The target was a PilZ domain-containing protein from Methylobacterium.

Target sequence, possibly a single domain of the protein: MSDGRRTSPRSNAFIFGQLHPGSEGAPVECMVWDISSDGAMIEVPDQDAVPDRFSLTLPEDDAPRNATVIWRTGRRLGLRF

Starting nanobody (VHH), numbered sequentially along the chain: EVQLVESGGRLVRTGGSLRLSCAASGLTGSDYHMSWFRQAPGKEREVVADISVSTGSTWHADFVKGRFTISRDNAKNTVYLQMNSLKPEDTAVYYCARFRLTSSGIDYHWGQGTQVTVSS

Structure prediction before any mutation:
């Protein structure tokens, strides 16, 4: 299922975040299930509302992260940062 | 109206086992999660484990992996937390929660908690 090579260990997470689909797009609530410096797996309420690239805001981060979707399954997305 | 009632908390010795139950009523659909959280005195509430009702996928916090297991009985709308190899650090009030991720926000419901005390 994964299309990419993961270079950093992922840790379990339980983090509610927001993704921003574009400069004027409404934020979308998401749940981060695992995360590393290189990527994450997240869950979203509606797969169709999420573009292939977006900005991800997490409560513990000082600044948003740029994210690229590398795979989609159901309501889950694999992300590269 | 969503109602969550935890049960099963009690005093146990270090190394012991305990199973918590969370009986849910008033839930509709299956696009939500059921979770266990805990809160020790003077500490913030922390997530312990989660299960997706629609897929059955489970998640456990690293500090309980290999010791605690979340599960669900679909027929009874009941979620369990099996706790093995208990430590004094596991002493806390354990809360059942339900959450649903929606396009407009996160919908939370909480139980009232059940006390687990682990003696040395």
């Amino acid at each position: 299922m994964s299309d990419g090579r993961r270079t950093s260990p992922r840790s379990n997470a339980f983090i509610f975040g927001q993704l921003h689909p574009g400069s004027e797009g409404a934020p979308v609530e998401c749940m981060v299930w695992d995360i590393s410096s290189d990527g994450a797996m997240i869950e979203v309420p509606d797969q169709d509302a999420v573009p292939d690239r977006f900005s991800l805001t997490l409560p513990e981060d000082d600044a948003p992260r740029n994210a690229t979707v590398i795979w989609r399954t159901g309501r889950r997305l694999g992300l590269r940062f | 109206e969503v109602q969550l009632v935890e049960s099963g908390g009690r005093l146990v010795r270090t190394g012991g086992s305990l199973r918590l139950s969370c009986a849910a009523s008033g839930l509709t659909g299956s696009d939500y999660h059921m979770s266990w959280f805990r809160q020790a005195p003077g500490k913030e509430r922390e997530v312990v484990a989660d299960i997706s009702v629609s897929t059955g996928s489970t998640w456990h916090a690293d500090f309980v992996k290999g010791r605690f297991t979340i599960s669900r009985d679909n027929a009874k709308n009941t979620v369990y937390l099996q706790m093995n190899s208990l430590k004094p650090e596991d002493t806390a009030v354990y809360y059942c929660a339900r959450f649903r991720l929606t396009s407009s926000g996160i919908d939370y419901h909480w139980g009232q908690g059940t006390q687990v005390t682990v003696s040395s």

All structures and binding outcomes described here were computed, and only experiments could confirm them.

The first round combined S57D in CDR2 with L101V in CDR3, and the variant was far inferior to the starting design by the score. Binder Leu101 had rested against target Glu29, Cys30, Glu43, Val44 and Pro45, while Ser57 only grazed target Arg76. The variant could not be placed reliably. Valine may have been too short to span the leucine's patch, although the new aspartate could also have contributed. The starting design remained the current lead.

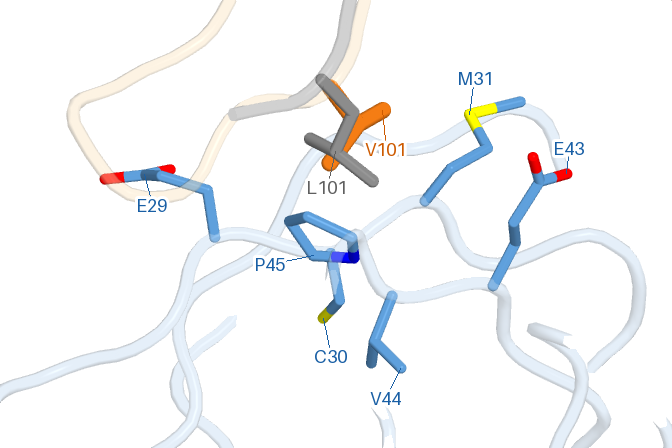
L101V, with the old side chain in gray, the new one in orange, and target Glu29, Cys30, Met31, Glu43, Val44 and Pro45 in blue. The close-ups each come from a single predicted structure, whose polar contacts are dashed; the description keeps to bonds found in a majority of the models.

Next came H33W in CDR1 and Y108V in CDR3, which also proved far inferior. Binder His33 had lain against target Trp33 and hydrogen-bonded to Glu43, and binder Tyr108 had met target Phe16. No dependable pose emerged, but a bulkier ring could have disrupted the hydrogen bond, and valine offered no ring to pair with Phe16.

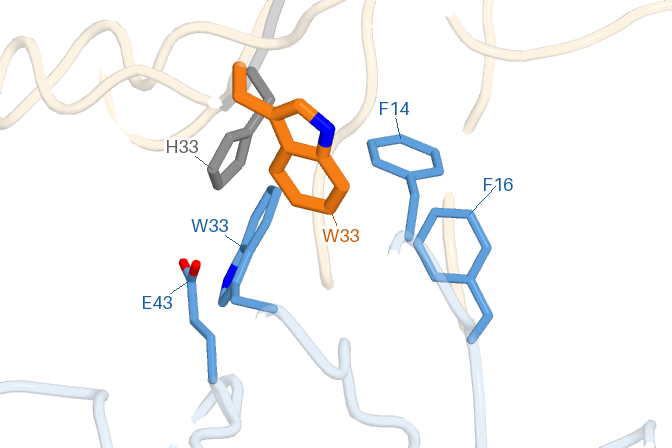
H33W, laid onto the earlier pose, near target Phe14, Phe16, Trp33 and Glu43.

Round three paired V53W in CDR2 with S103R in CDR3, and the result was superior by the score. Binder Ser103 had only brushed target Pro27 and Pro45, whereas the long, positively charged arginine reached Asp46 in a target loop and formed a salt bridge. Neither residue at binder position 53 made a lasting contact. The salt bridge was thus the likelier explanation, though it was not tested alone. Both replacements entered the current lead.

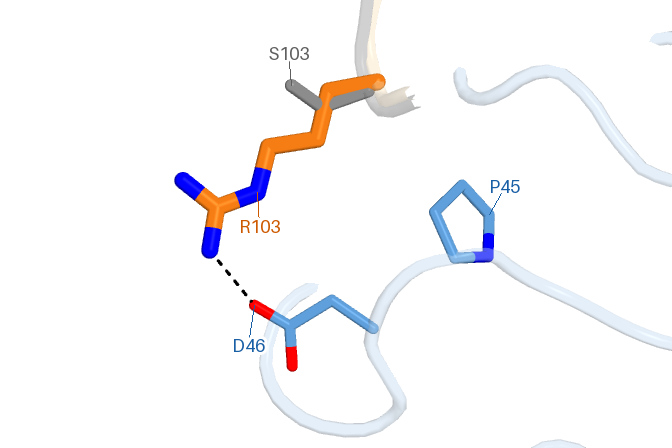
S103R beside target Pro45 and Asp46.

Two CDR3 replacements, L101I and R103V, gave a design inferior to this new lead. Binder Ile101 kept target Glu43 and Pro45 but exchanged Cys30 and Val44 for Met31. Val103 leaned on target Pro45 and could not form the salt bridge, and binder Asp50 lost contact with target Phe14. The missing charge, isoleucine's branching close to the backbone, or both could have accounted for the decline.

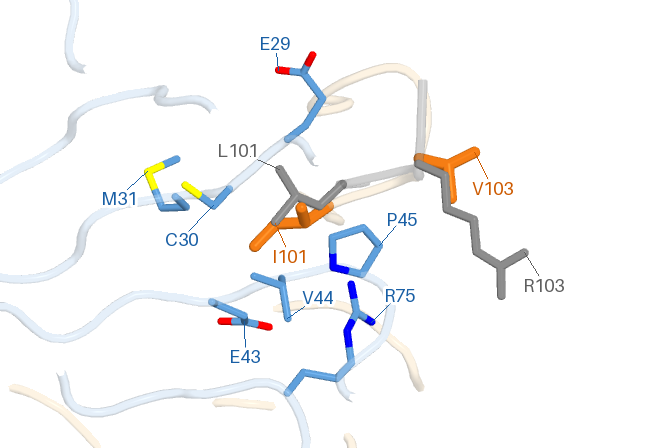
L101I and R103V among target Cys30, Met31, Glu43, Val44 and Pro45.

With L101W and R103S, the score marked the variant as far inferior. The lead's Leu101 had fitted against target Cys30, Glu43, Val44 and Pro45, and its Arg103 had paired with Asp46, but the variant had no trustworthy placement. Since serine at 103 had allowed a pose in the starting design, suspicion fell mainly on the bulk of tryptophan.

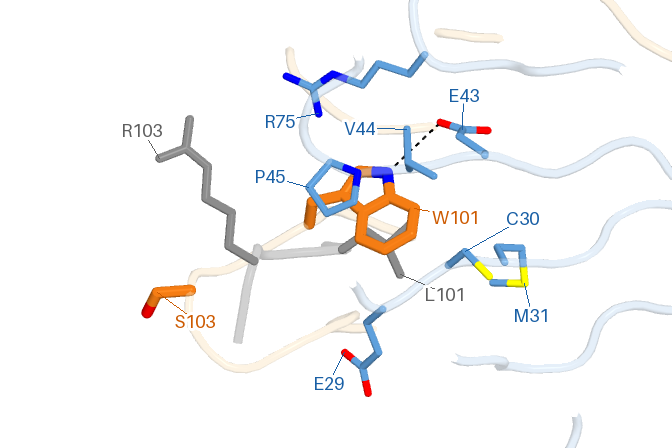
L101W and R103S near target Glu29, Cys30, Glu43, Val44 and Pro45.

Round six tried L101W with T102G and was likewise far inferior, with no reliable complex. Binder Thr102 had only skimmed target Glu29 and Pro45, so it had little contact to lose. Glycine might have loosened CDR3, but the feature shared with the previous round was a large ring where leucine had fitted.

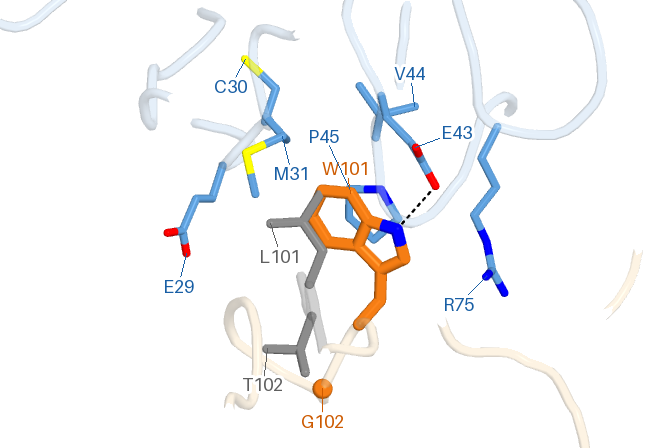
L101W and T102G near target Glu29, Cys30, Glu43, Val44 and Pro45.

The CDR3 pair F99I and L101G came out far inferior to the current lead. Binder Phe99 had sat among three aromatic target residues, Phe14, Phe16 and Trp33. Isoleucine removed its ring, while glycine removed the whole Leu101 side chain. Thinning two hydrophobic contacts at once plausibly explained why no convincing pose was found.

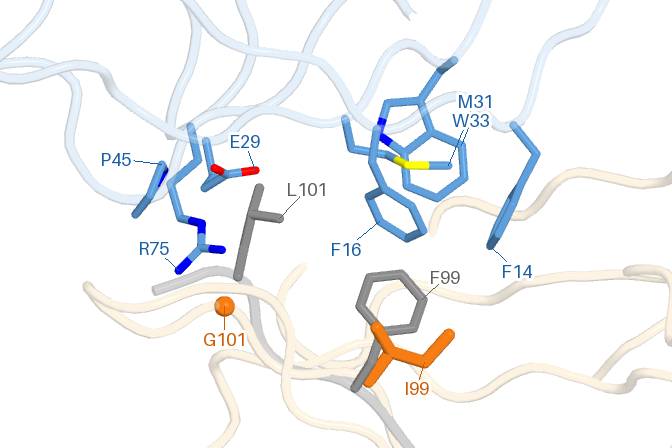
F99I and L101G, laid onto the earlier pose, with target Phe14, Phe16, Glu29, Trp33 and Pro45.

Round eight made the single CDR2 replacement D50N, and it was far inferior by the score. Binder Asp50 had lain against target Phe14 and Trp33, and with asparagine the binding geometry became uncertain. The two side chains are almost the same size, which suggested that aspartate's charge or hydrogen-bonding pattern mattered, perhaps within the nanobody itself. The target contacts alone did not explain so large an effect.

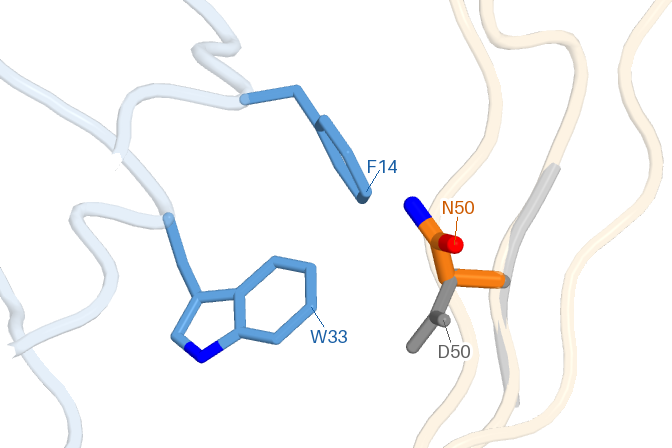
D50N, laid onto the earlier pose, beside target Phe14 and Trp33.

Combining S57L with L101W produced another far inferior design that could not be positioned with confidence. Leucine put a hydrophobic group where binder Ser57 had lightly touched the charged target Arg76, which may have been unfavorable. However, Trp101 had now fared badly with three different partners, strengthening the inference that it was too large for its site.

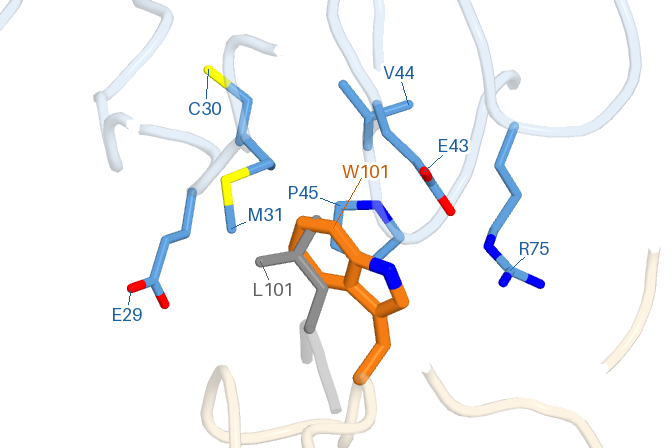
L101W among target Glu29, Cys30, Met31, Glu43, Val44 and Pro45.

T102F, made alone in CDR3, was about level with the current lead by the score. Like threonine, phenylalanine only skimmed target Glu29 and Pro45, so its ring apparently found little to cover. Binder Arg103 gained contact with target Val28 and a backbone-to-backbone hydrogen bond with Glu29, but these brought no clear net benefit. The replacement was not kept.

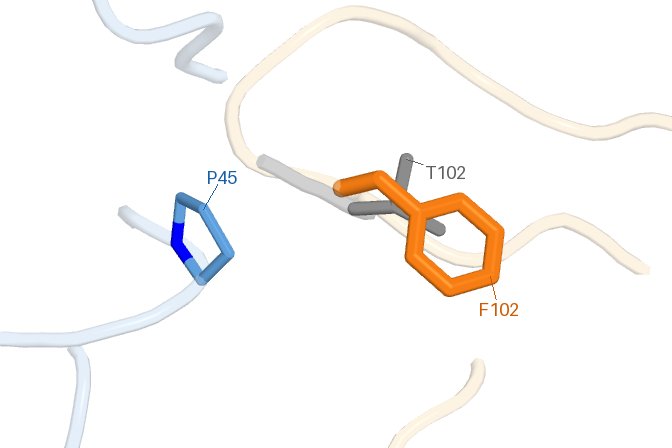
T102F beside target Pro45.

Round eleven introduced F99W and T102L, and this design was superior. Binder Trp99 retained target Phe14, Phe16 and Trp33 and also reached Met31, consistent with a larger ring covering more of a hydrophobic surface. Leu102 stayed as peripheral as threonine had been. The contacts pointed toward tryptophan, but the two effects were not separated, and both replacements were carried forward.

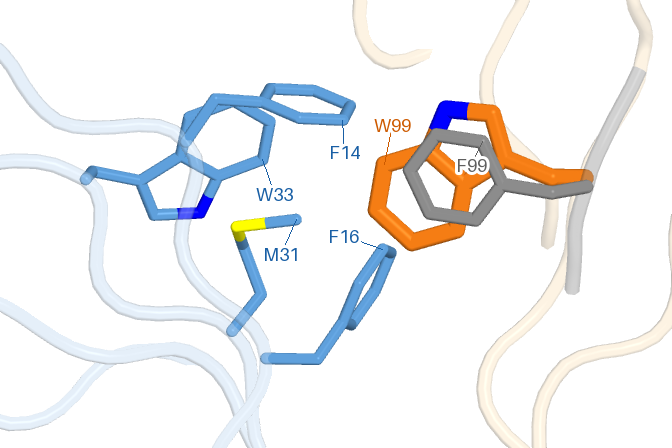
F99W among target Phe14, Phe16, Met31 and Trp33.

Against that lead, D50G with R103G was far inferior and yielded no credible pose. One glycine removed the side chain that had met target Phe14 and Trp33, and the other removed the positive partner of target Asp46. Either loss could have mattered, as could the added backbone flexibility.

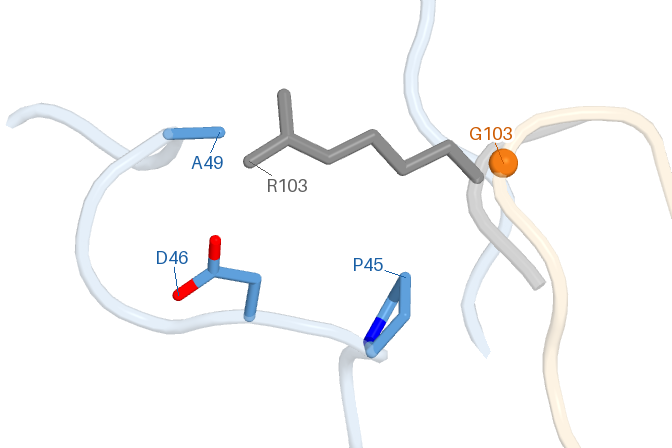
R103G, laid onto the earlier pose, near target Pro45, Asp46 and Ala49.

The single CDR3 replacement G105Y was superior by the score and joined the current lead. Tyrosine, like glycine before it, made only glancing contact with target Glu29. The gains appeared in its neighbors, as binder Arg103 now met target Ala49 and binder Ile106 met target Glu29. The benefit therefore seemed indirect, perhaps because replacing a flexible glycine settled the loop against the target.

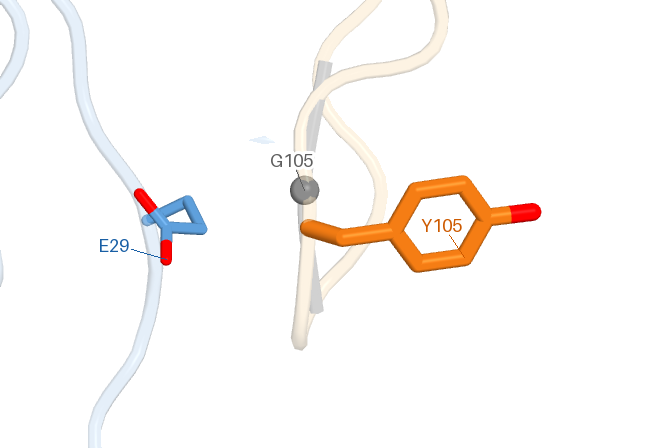
G105Y beside target Glu29.

In round fourteen, the CDR2 replacements D50I and S57E left the design far inferior. Binder Glu57 formed a salt bridge with target Arg76, which serine had hardly reached. However, Ile50 kept only target Phe14, and both it and binder Trp99 lost target Trp33. Binder Trp59 and Asp62 also lost their hydrogen bonds to target Asn12. A new charge pair apparently could not offset a disturbance at the center of the interface.

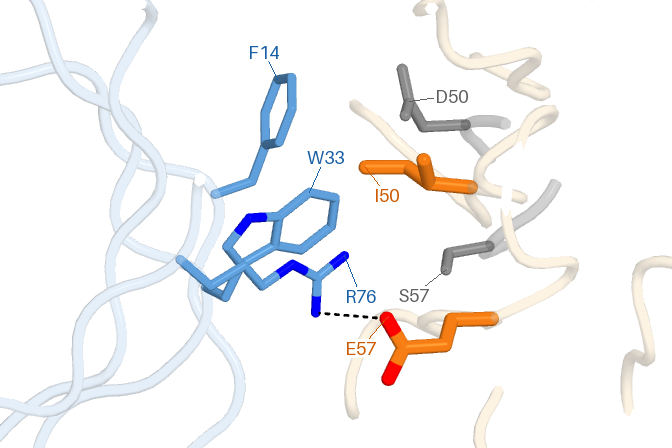
D50I and S57E with target Phe14, Trp33 and Arg76.

S52Y, also in CDR2, was far inferior on its own. Binder Ser52 had made no consistent target contact, and tyrosine merely brushed target Arg75. Meanwhile, binder Asp50 lost target Phe14, and the hydrogen bonds from binder Trp59 and Asp62 to target Asn12 disappeared. The large ring probably displaced its surroundings, a reminder that a position without contacts may still have little spare room.

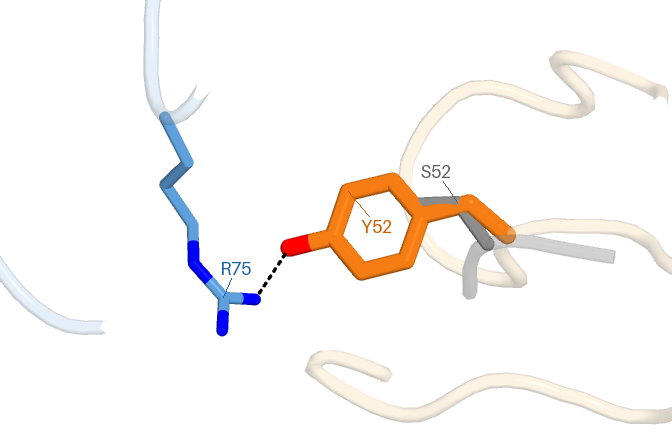
S52Y beside target Arg75.

The following round made W99Y and I106Y in CDR3, with a far inferior result by the score. Binder Trp99 had covered target Phe14, Phe16, Met31 and Trp33, and Ile106 had touched target Phe16 and Glu29. Without a reliable pose, the cause remained uncertain. Tyrosine might have brought a polar hydroxyl into the hydrophobic patch from position 99, or crowded target Phe16 from position 106.

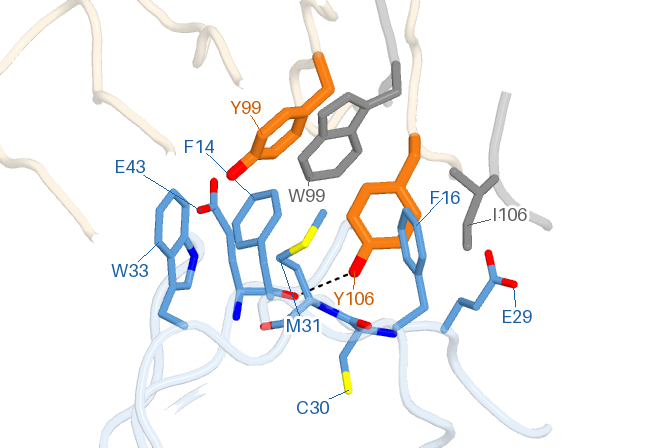
W99Y and I106Y among target Phe14, Phe16, Glu29, Met31 and Trp33.

S35K in CDR1 together with W59V in CDR2 was far inferior too, and no clear binding arrangement emerged. Binder Trp59 had spread across target Asn12, Ala13, Phe14 and Trp33, hydrogen-bonding to Asn12 and the Ala13 backbone. A small, nonpolar valine could hardly have done the same. Lysine also put a long, charged side chain where binder Ser35 had just reached target Phe14, so either change was a plausible cause.

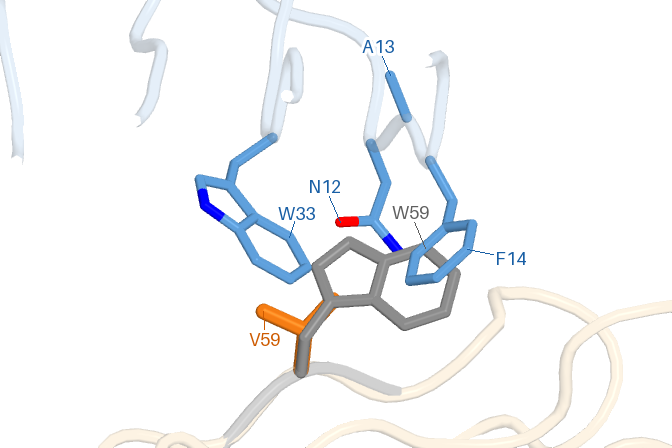
W59V, laid onto the earlier pose, with target Asn12, Ala13, Phe14 and Trp33.

Round eighteen tested S35L with L101I, which the score placed as far inferior to the current lead. Binder Leu101 had by then been touching target Phe16, Glu29, Cys30, Glu43, Val44 and Pro45, and the variant had no dependable pose. Isoleucine had still allowed one in round four, so crowding of target Phe14 by binder Leu35 may have added to the damage, although the two backgrounds differed.

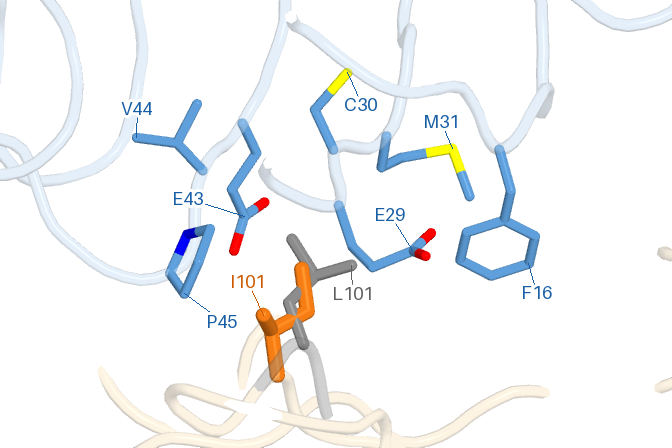
L101I, laid onto the earlier pose, near target Phe16, Glu29, Cys30, Glu43, Val44 and Pro45.

A variant carrying L101T and Y105H in CDR3 was far inferior, and its placement was unresolved. Threonine was shorter and more polar than leucine and probably covered the same patch poorly. Binder Tyr105 had scarcely touched target Glu29, but histidine could have weakened its apparent indirect benefit. Neither replacement was kept.

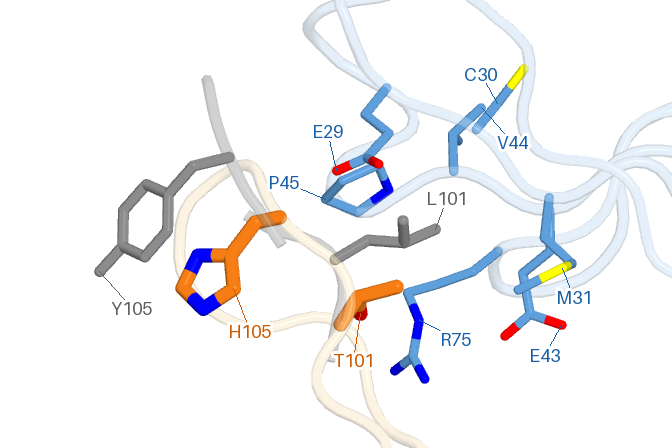
L101T and Y105H near target Glu29, Cys30, Glu43, Val44 and Pro45.

The best design overall was the lead from round thirteen, carrying V53W, F99W, T102L, S103R and G105Y. It was far superior to the start by the score, and its interface was predicted with moderate confidence.

Final sequence: EVQLVESGGRLVRTGGSLRLSCAASGLTGSDYHMSWFRQAPGKEREVVADISWSTGSTWHADFVKGRFTISRDNAKNTVYLQMNSLKPEDTAVYYCARWRLLRSYIDYHWGQGTQVTVSS

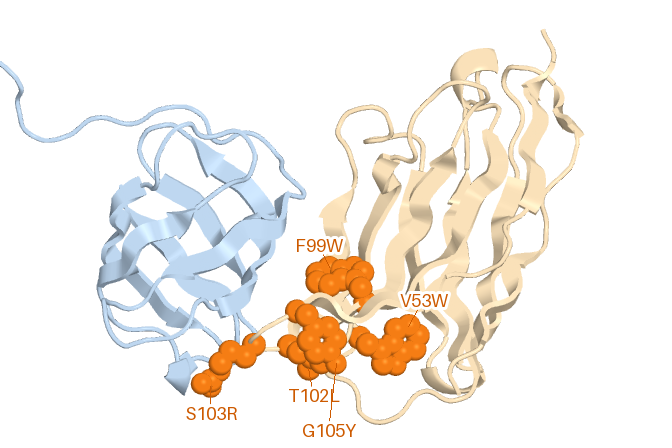
The whole final complex, with the target in pale blue, the binder in pale orange and the side chains that differ from the start as orange spheres.

Taken together, the predictions favored a binder that covered the target's hydrophobic surface of Phe14, Phe16, Met31 and Trp33 with large rings, chiefly tryptophans at binder positions 59 and 99. Binder Phe37 and Val47 supported them at target Phe14, as did Ile106 and Tyr108 at target Phe16. Leucine was preferred at 101, where every alternative fared worse, though always alongside a second replacement. Aspartate was preferred at 50, where even asparagine was not tolerated.

Around that core, the favored design had complementary polar groups. Binder Arg103 paired with target Asp46, binder Asp31 with target Arg75, and binder His33 with target Glu43, while binder Trp59, Asp62 and the His60 backbone hydrogen-bonded to target Asn12. Tyrosine was favored over glycine at 105, and position 102 accepted larger hydrophobic residues. The predictions argued against bulk at 52 and possibly 35, against reshaping Leu101 or replacing Asp50, and against giving up the central aromatic contacts or the positive charge at 103.